# A nanobody against a helical face of 5-formyltetrahydrofolate cyclo-ligase

A binder at this site has to cover nonpolar side chains on neighbouring helices while accommodating an aspartate, a glutamine, a histidine and exposed backbone. Burying the nonpolar groups is favorable, but burying a polar group without a partner has a cost. The target is 5-formyltetrahydrofolate cyclo-ligase from Flavobacterium, and the binder is a 112-residue nanobody. Nothing here is measured; every structure and every effect is a prediction.

Target sequence: MRCTICLSKSRLRSNHNSIKMTDKNSLRALYKKKRLELTLAELTKANSRIFEQFQKIDFSECNLIHLYTPIAKWNEPDTVLLRDFLYAIGKRCATGIVVENSTEMQQVEIFHDTQFRKNNWDIPEPVEAKTIAVSEIDLVVVPLLCCDKEGNRVGYGKGFYDVFLRKCKPNVQAIGLSFFEPLREVISAEAHDVKLSGLLSPNQFYRF

Starting nanobody: EVQLVESGGGLVQAGGSLRLSCVASGITLEDQIMAWYRQPPGNERDWVATIYYSGTWYADSVKGRFTVSRDNAKNTLYLQMNSLEPEDTATYYCWDATEHIWGQGTLVTVSS

Structure prediction before any mutation:
Amino acid sequence: MRCTICLSKSRLRSNHNSIKMTDKNSLRALYKKKRLELTLAELTKANSRIFEQFQKIDFSECNLIHLYTPIAKWNEPDTVLLRDFLYAIGKRCATGIVVENSTEMQQVEIFHDTQFRKNNWDIPEPVEAKTIAVSEIDLVVVPLLCCDKEGNRVGYGKGFYDVFLRKCKPNVQAIGLSFFEPLREVISAEAHDVKLSGLLSPNQFYRF
Amino acid sequence: EVQLVESGGGLVQAGGSLRLSCVASGITLEDQIMAWYRQPPGNERDWVATIYYSGTWYADSVKGRFTVSRDNAKNTLYLQMNSLEPEDTATYYCWDATEHIWGQGTLVTVSS
């Protein structure tokens, strides 16, 4: 009688085909890989199409817009052309500087001629920039890896934008940029998470 | 090597019209984000109007009175200014926001 059959072992087989898409750690790994696999031609086309969608936003009630500084080696969606456009339509722009040993960002105003230098973590930051009160910001362009159709997002896991957005005025618009469409399934949300107001993809502007 | 040269400024009576031109060399304007700014005497530069492909944007103070356009064959940006007011007195600058280049400006004086 063979009582030590590995039948239970076959029932414990890998569940790689059943990975939950709402698990934030799995989504981070997946979407980091998807972004890094984009070719230069795909990145160029996607960024151009996101910029086309950005131009359609009604900025009439917005005066100061926060933009993240893209990290090129991570294939983040480009914000430089967005910044140049915002300046060209008479808007002010701001960006965040990471506060050492903190999840906070100091907000500073940037201009078309602002110089950037890499900090000790190889992240570009403005040189000699004036501090801006968070309450002045009307719209935040939010970095992310993916989001769902309810505005829940997966970032890099450090919480900087959740902390920042909670300090913003109540009517701030939080607009994500993504090369990918929103997920069909809902991402699990935590009590501290702040939802996006919308998402710009290459195909359209989603409002949540 | 890239240059933007404005022209068409001058003295005009209130209610009058002027057309400013900005001729570009060293670049092709067609794919650039192009803007007009103005600097009133003793003040900061203020945004006036912007054009990118078929899209146009205007400051509230000039909406309905000013029209930005371009002629790609002549590589020239235009600003048609109608119903001019003394508050429109300024040096007007052409700005290439894509290349971050300013023209040298053309003075518009609107007398009452």

Numbering is sequential along each chain and follows no antibody scheme. The site comprises the target's helical residues F51, Q55, L81, D84, F85, Y87, A88 and I89, with G90 and H112 in loops. Each variant is made from the running best and compared with it.

## The margins of the site

A97->S changes a CDR3 alanine that grazes target D84 and A88. Following this change, the complex shows impaired binding in the prediction. The serine only brushes D84, although framework Y37 gains packing on target Y87. The hydroxyl may be poorly satisfied so close to a nonpolar surface.

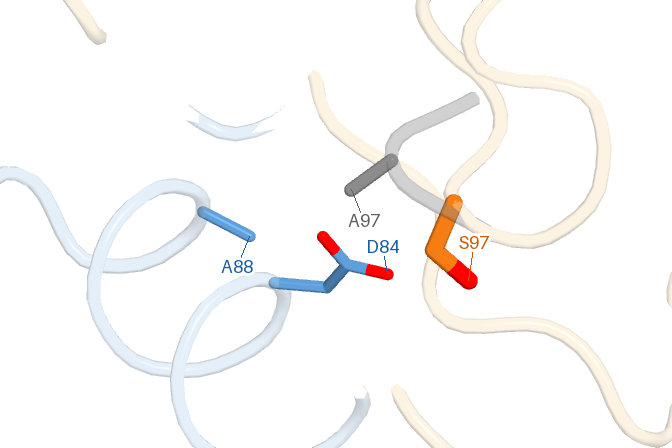
A97->S beside target D84 and A88, with the old side chain gray, the new one orange and target residues blue. These views use one predicted model apiece and draw its polar contacts as dashes; some don't hold up in repeat predictions, and the text doesn't count them.

D31->T replaces a CDR1 aspartate with no lasting target contact. The change is predicted to be about neutral for binding, and the starting design stays the running best. Binder A97 settles against target A88, but the threonine also stays clear of the target, which probably explains the tolerance.

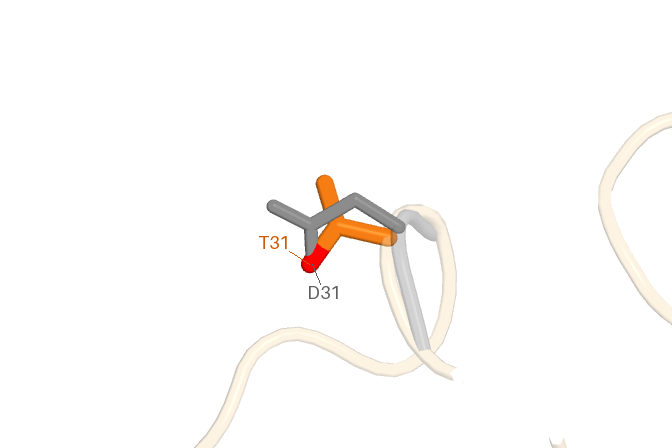
D31->T, with no target residue near enough to draw.

## The surface around target F51, F85 and A88

Y52->T removes a CDR2 ring that lies against target F51 and Q55. Predicted affinity turns out far lower. No reliable binding pose emerges, perhaps because a short, polar side chain cannot cover the same surface.

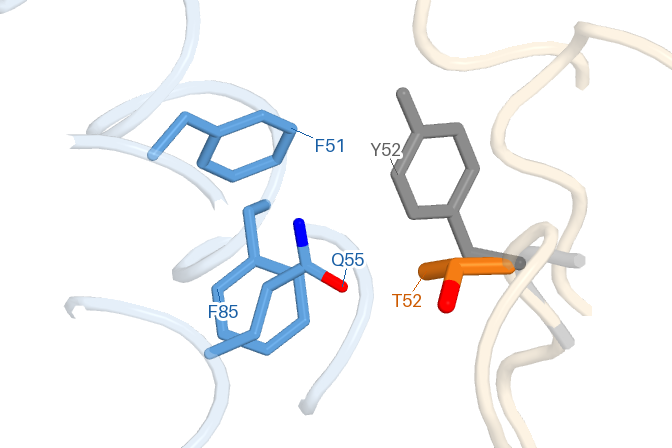
Y52->T laid onto the earlier design's pose, with target F51, Q55 and F85.

Y52->W puts a larger ring in place of the same tyrosine. The modelled complex shows severely impaired binding. Its pose is again uncertain, but aromatic character alone appears insufficient, and the indole may be the wrong shape.

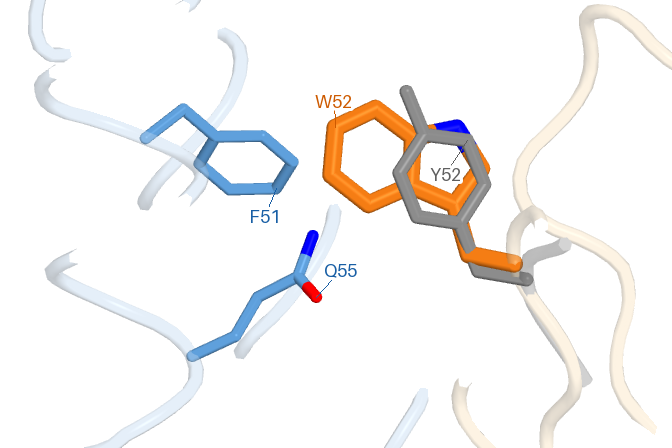
Y52->W near target F51 and Q55.

I33->R swaps a CDR1 isoleucine that rests on target F51, D84 and F85. The change is predicted to hurt binding greatly, and no dependable pose is found. Arginine could in principle pair with D84, but it would probably have to bury its charge against the phenylalanines.

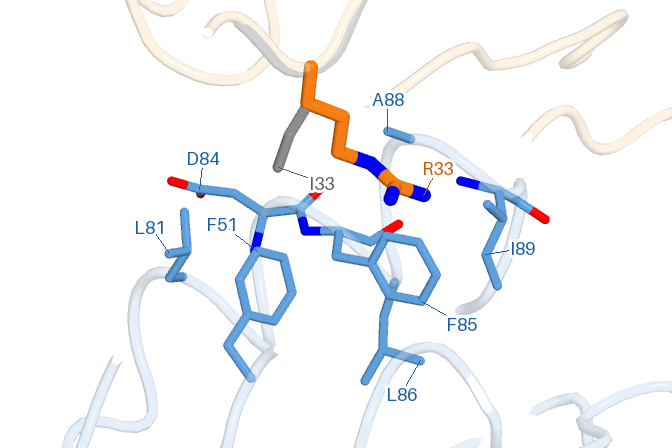
I33->R laid onto the earlier design's pose, with target F51, D84, F85 and A88 among the residues drawn.

T50->A trims a CDR2 threonine that packs on target A88 and I89 and hydrogen-bonds to the A88 backbone. Computed affinity turns out higher, and this variant becomes the running best. The alanine gives up the hydrogen bond but keeps the packing, while binder I33, A35 and A97 all close onto A88. A smaller side chain seems to let the helix seat more snugly, outweighing the lost bond.

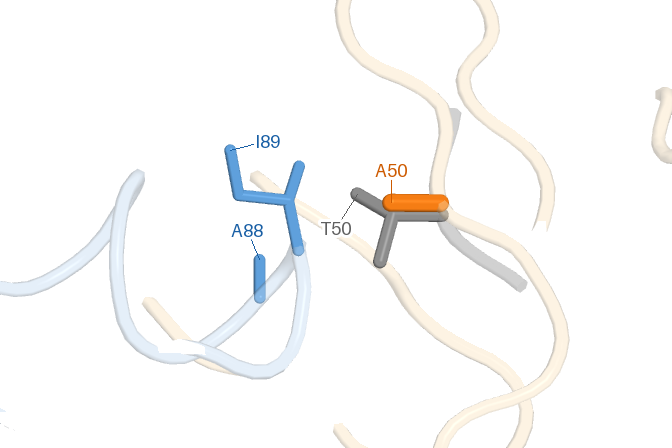
T50->A against target A88 and I89.

W57->Y/W95->L replaces a CDR2 tryptophan on target F85 and I89 and a CDR3 tryptophan that now covers target Y87, A88 and H112. The complex shows greatly impaired binding in the model. Y57 keeps the same partners, whereas L95 has no steady contact. That loss is a plausible cause, but the two changes cannot be separated here.

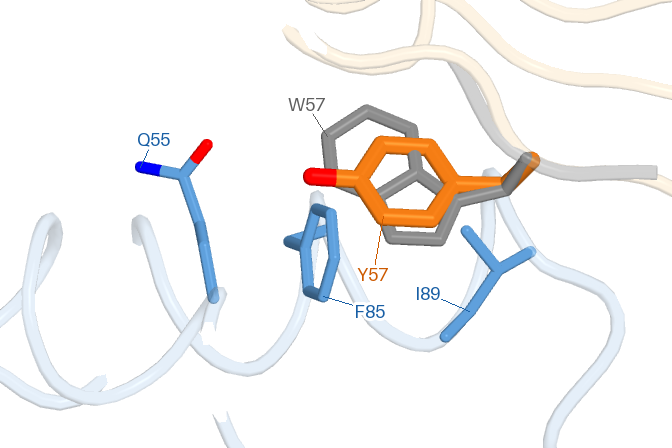
The W57->Y change beside target Q55, F85 and I89.

A97->P alters the alanine now packed on target A88. The change is expected to hurt binding. Proline touches both D84 and A88, and the hydrogen bond to D84 passes from binder H100 to T98. The rigid ring may reshape CDR3 unfavorably; with the serine result, this suggests that the position suits a small, plain methyl group.

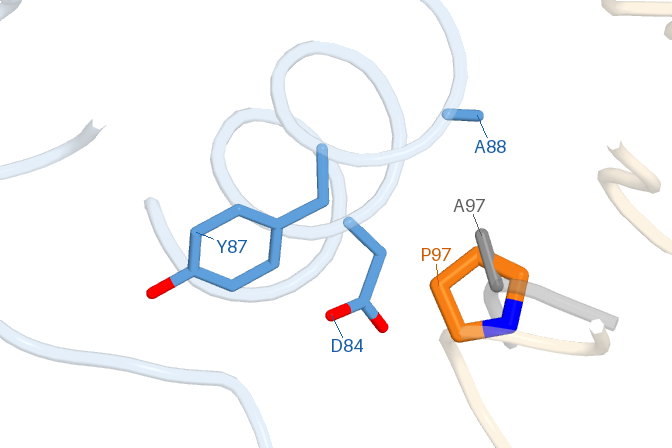
A97->P near target D84, Y87 and A88.

A50->L enlarges the alanine lying on target A88 and I89. Predicted affinity turns out far lower, with no trustworthy pose. Since alanine also outperforms threonine, the likely explanation is a lack of room.

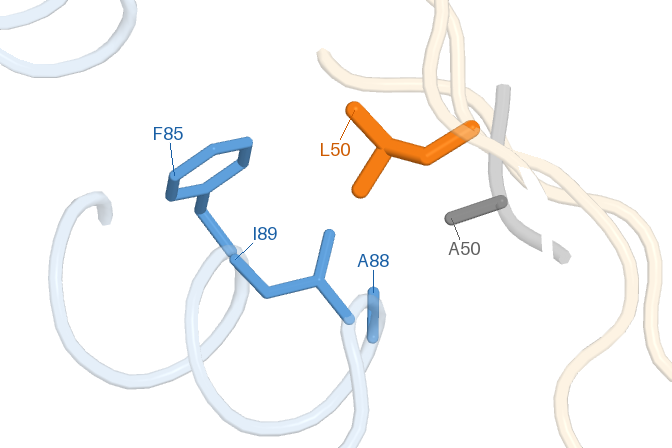
A50->L facing target F85, A88 and I89.

Y52->A strips away the ring that meets target F51 and Q55. The computed complex shows much weaker binding. The alanine barely reaches Q55, and binder I33 and A50 lose their packing on target D84 and A88, respectively. A new hydrogen bond from binder S54 to Q55 apparently cannot replace the packing.

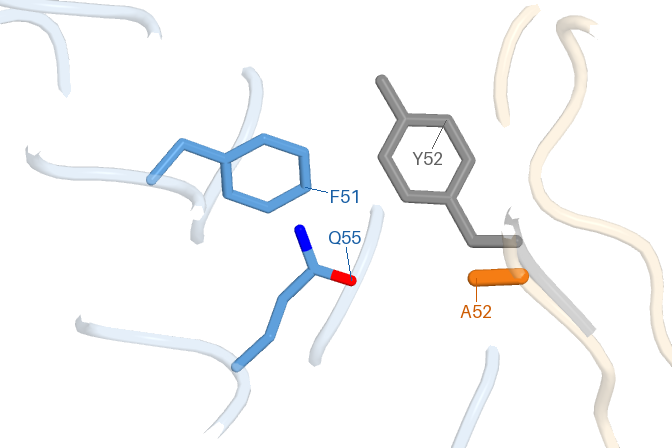
Y52->A near target F51 and Q55.

A35->T adds a branched, polar side chain where a CDR1 alanine touches target A88. The change is predicted to hurt binding badly. Threonine still meets A88, and binder H100 gains packing on target D84, so the contacts do not explain the drop. Crowding or a buried hydroxyl is possible.

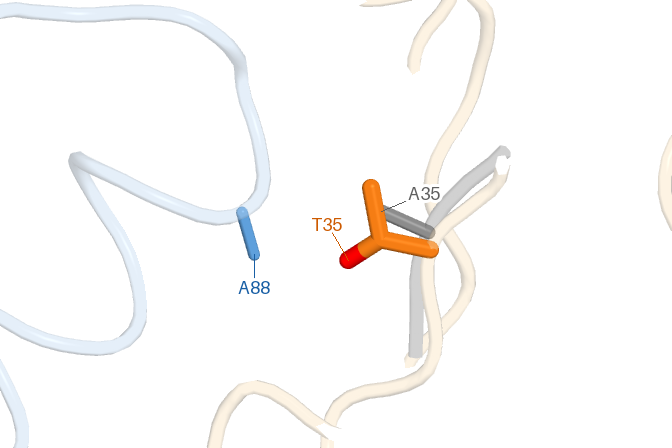
A35->T against target A88.

Y52->H offers target F51 and Q55 a smaller, more polar ring than the tyrosine they contact. Modelled affinity turns out far lower. No convincing pose is obtained, and the imidazole may provide too little nonpolar surface for F51.

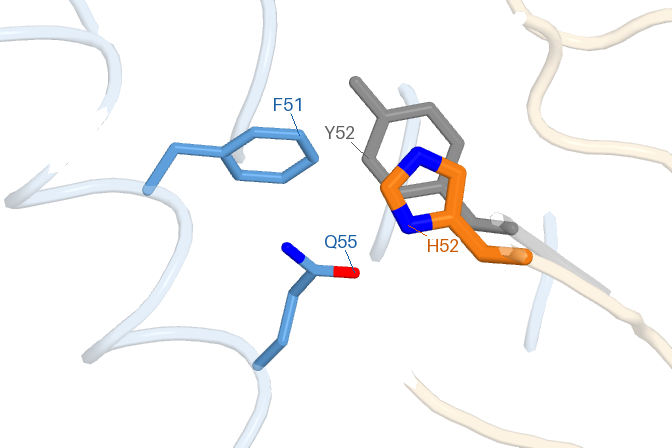
Y52->H near target F51 and Q55.

Y52->L/T98->S changes the tyrosine on target F51 and Q55 along with a CDR3 threonine that skims target D84. The complex shows strongly impaired binding in the prediction. L52 leaves F51 and only grazes Q55 and F85, while S98 skims D84 as before. Binder S54 bonds to Q55 and binder W102 meets target H112. Losing F51 is the likelier cause, though neither change is tested alone.

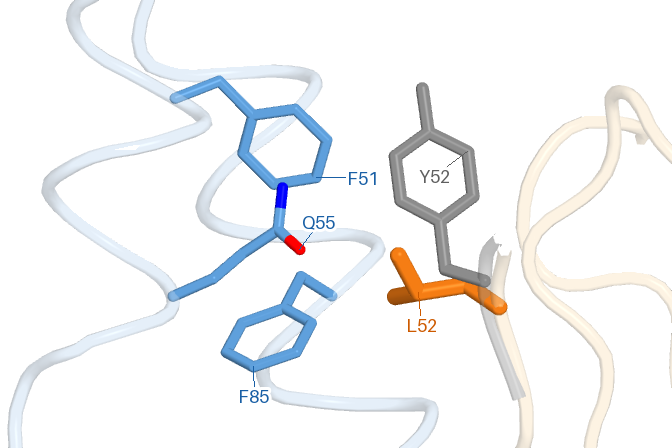
The Y52->L change with target F51, Q55 and F85.

I33->R is tried again, now in the A50 background, where the isoleucine touches target A88 as well as F51, D84 and F85. The change is predicted to hurt binding severely. The pose is once more unresolved, consistent with a spot that cannot house a long, charged side chain.

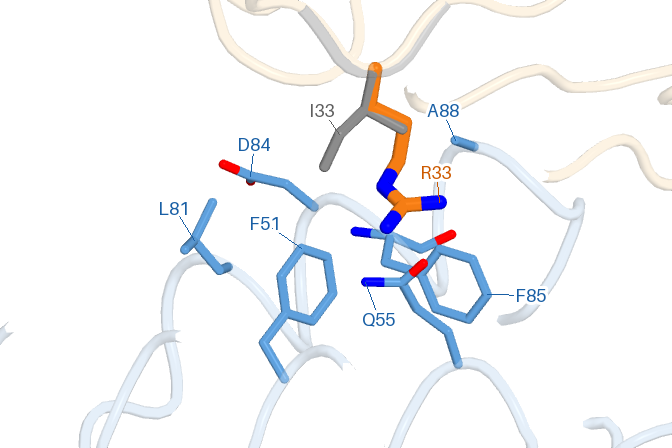
I33->R laid onto the earlier design's pose, with target F51, D84, F85 and A88 among its neighbours.

## The rim: target H112, D84 and Q55

H100->N replaces a CDR3 histidine that hydrogen-bonds to target D84 and to the backbone of target H112, on which it also packs. Predicted affinity turns out higher, and the variant becomes the running best. Asparagine keeps the packing but neither bond, and the backbone of binder A97 now bonds to H112. The smaller residue may let CDR3 sit more comfortably against this loop.

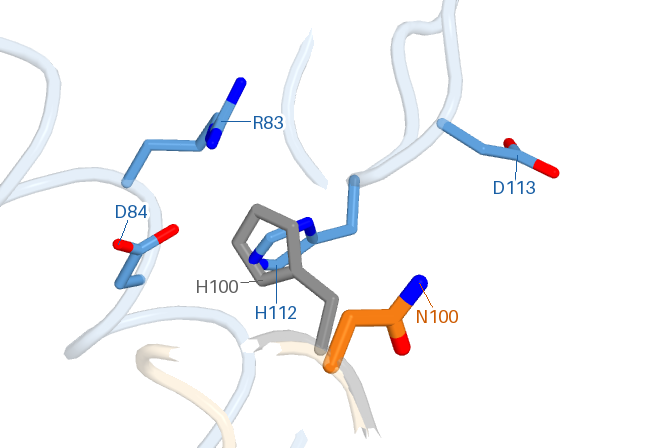
H100->N near target R83, D84, H112 and D113.

W57->F shrinks the ring covering target F85 and I89. The modelled complex shows greatly impaired binding. Phenylalanine keeps both partners and adds target Q55, but binder A50 loses I89. These shifts explain little, though the broader indole may cover the patch better, which would also fit the earlier tyrosine variant.

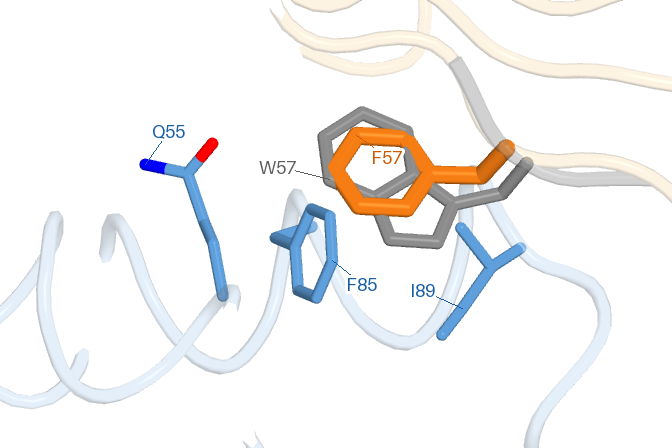
W57->F beside target Q55, F85 and I89.

G55->N/T98->N changes a CDR2 glycine with no stable contact and a threonine whose backbone now bonds to target H112. The pair is predicted to help binding and is carried into the running best. Binder N55 hydrogen-bonds to target Q55, and N98 bonds to target D84 in place of the H112 link; binder A50 loses I89. Amides plausibly suit these polar partners, but neither change can be credited alone.

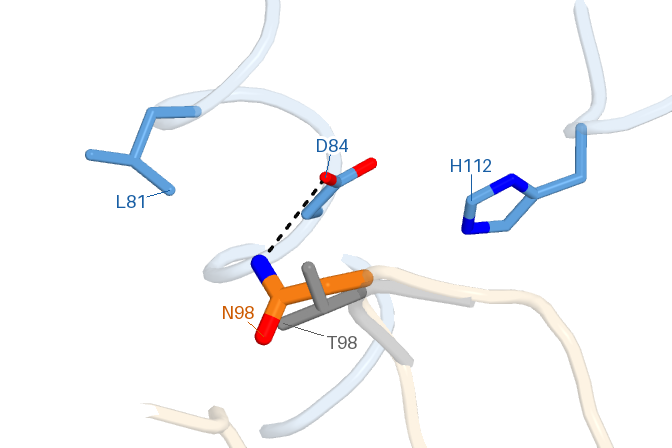
The T98->N change with target L81, D84 and H112.

Y52->V/N100->F replaces the tyrosine on target F51 and Q55 and the asparagine on target H112. Computed affinity turns out lower, though the drop is milder than in the other position 52 variants. V52 keeps both partners and adds target F85, while F100 packs on target Y87 and H112. Binder A50 and A97 gain packing on I89 and D84, respectively, but binder I33 leaves A88, and W95 and A97 lose their contacts with H112. Those losses may outweigh the gains, and either change could be responsible.

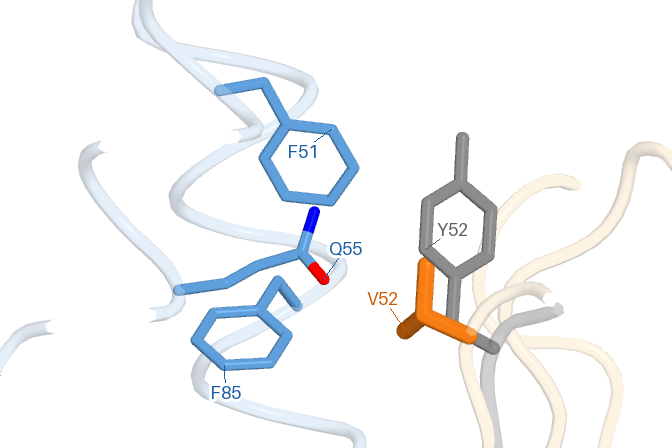
The Y52->V change with target F51, Q55 and F85.

## What the site asks of a binder

The best design overall carries T50->A, H100->N and G55->N/T98->N. It is predicted to bind far better than the start, with a confidently modelled interface.

Final nanobody: EVQLVESGGGLVQAGGSLRLSCVASGITLEDQIMAWYRQPPGNERDWVAAIYYSNTWYADSVKGRFTVSRDNAKNTLYLQMNSLEPEDTATYYCWDANENIWGQGTLVTVSS

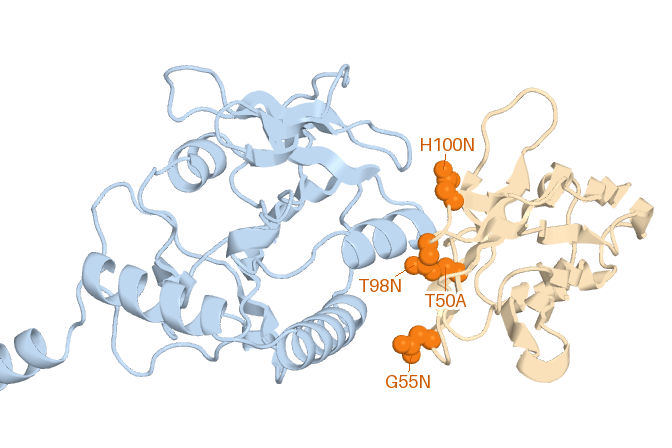
The whole final complex, target pale blue and binder pale orange, with side chains that differ from the start as orange spheres.

The predictions favor a close fit around target A88, with alanines at binder positions 35, 50 and 97. Larger nonpolar side chains surround them: I33 on target F51 and F85, Y52 on F51 and Q55, W57 on F85 and I89, and W95 on Y87, A88 and H112. The evidence for W95 comes only from a paired change. Framework Y37 and W47 hydrogen-bond to the target backbone at Y87 and A88, but are never varied.

At the rim, the predictions favor neutral amides: binder N100 against target H112 and, as a pair, N55 and N98 toward target Q55 and D84. They disfavor added bulk or hydroxyls beside A88, arginine at binder position 33, a smaller ring at 57 and every tested replacement for Y52. Fit appears to matter more than keeping each hydrogen bond, since both T50->A and H100->N surrender side-chain bonds and still improve predicted binding.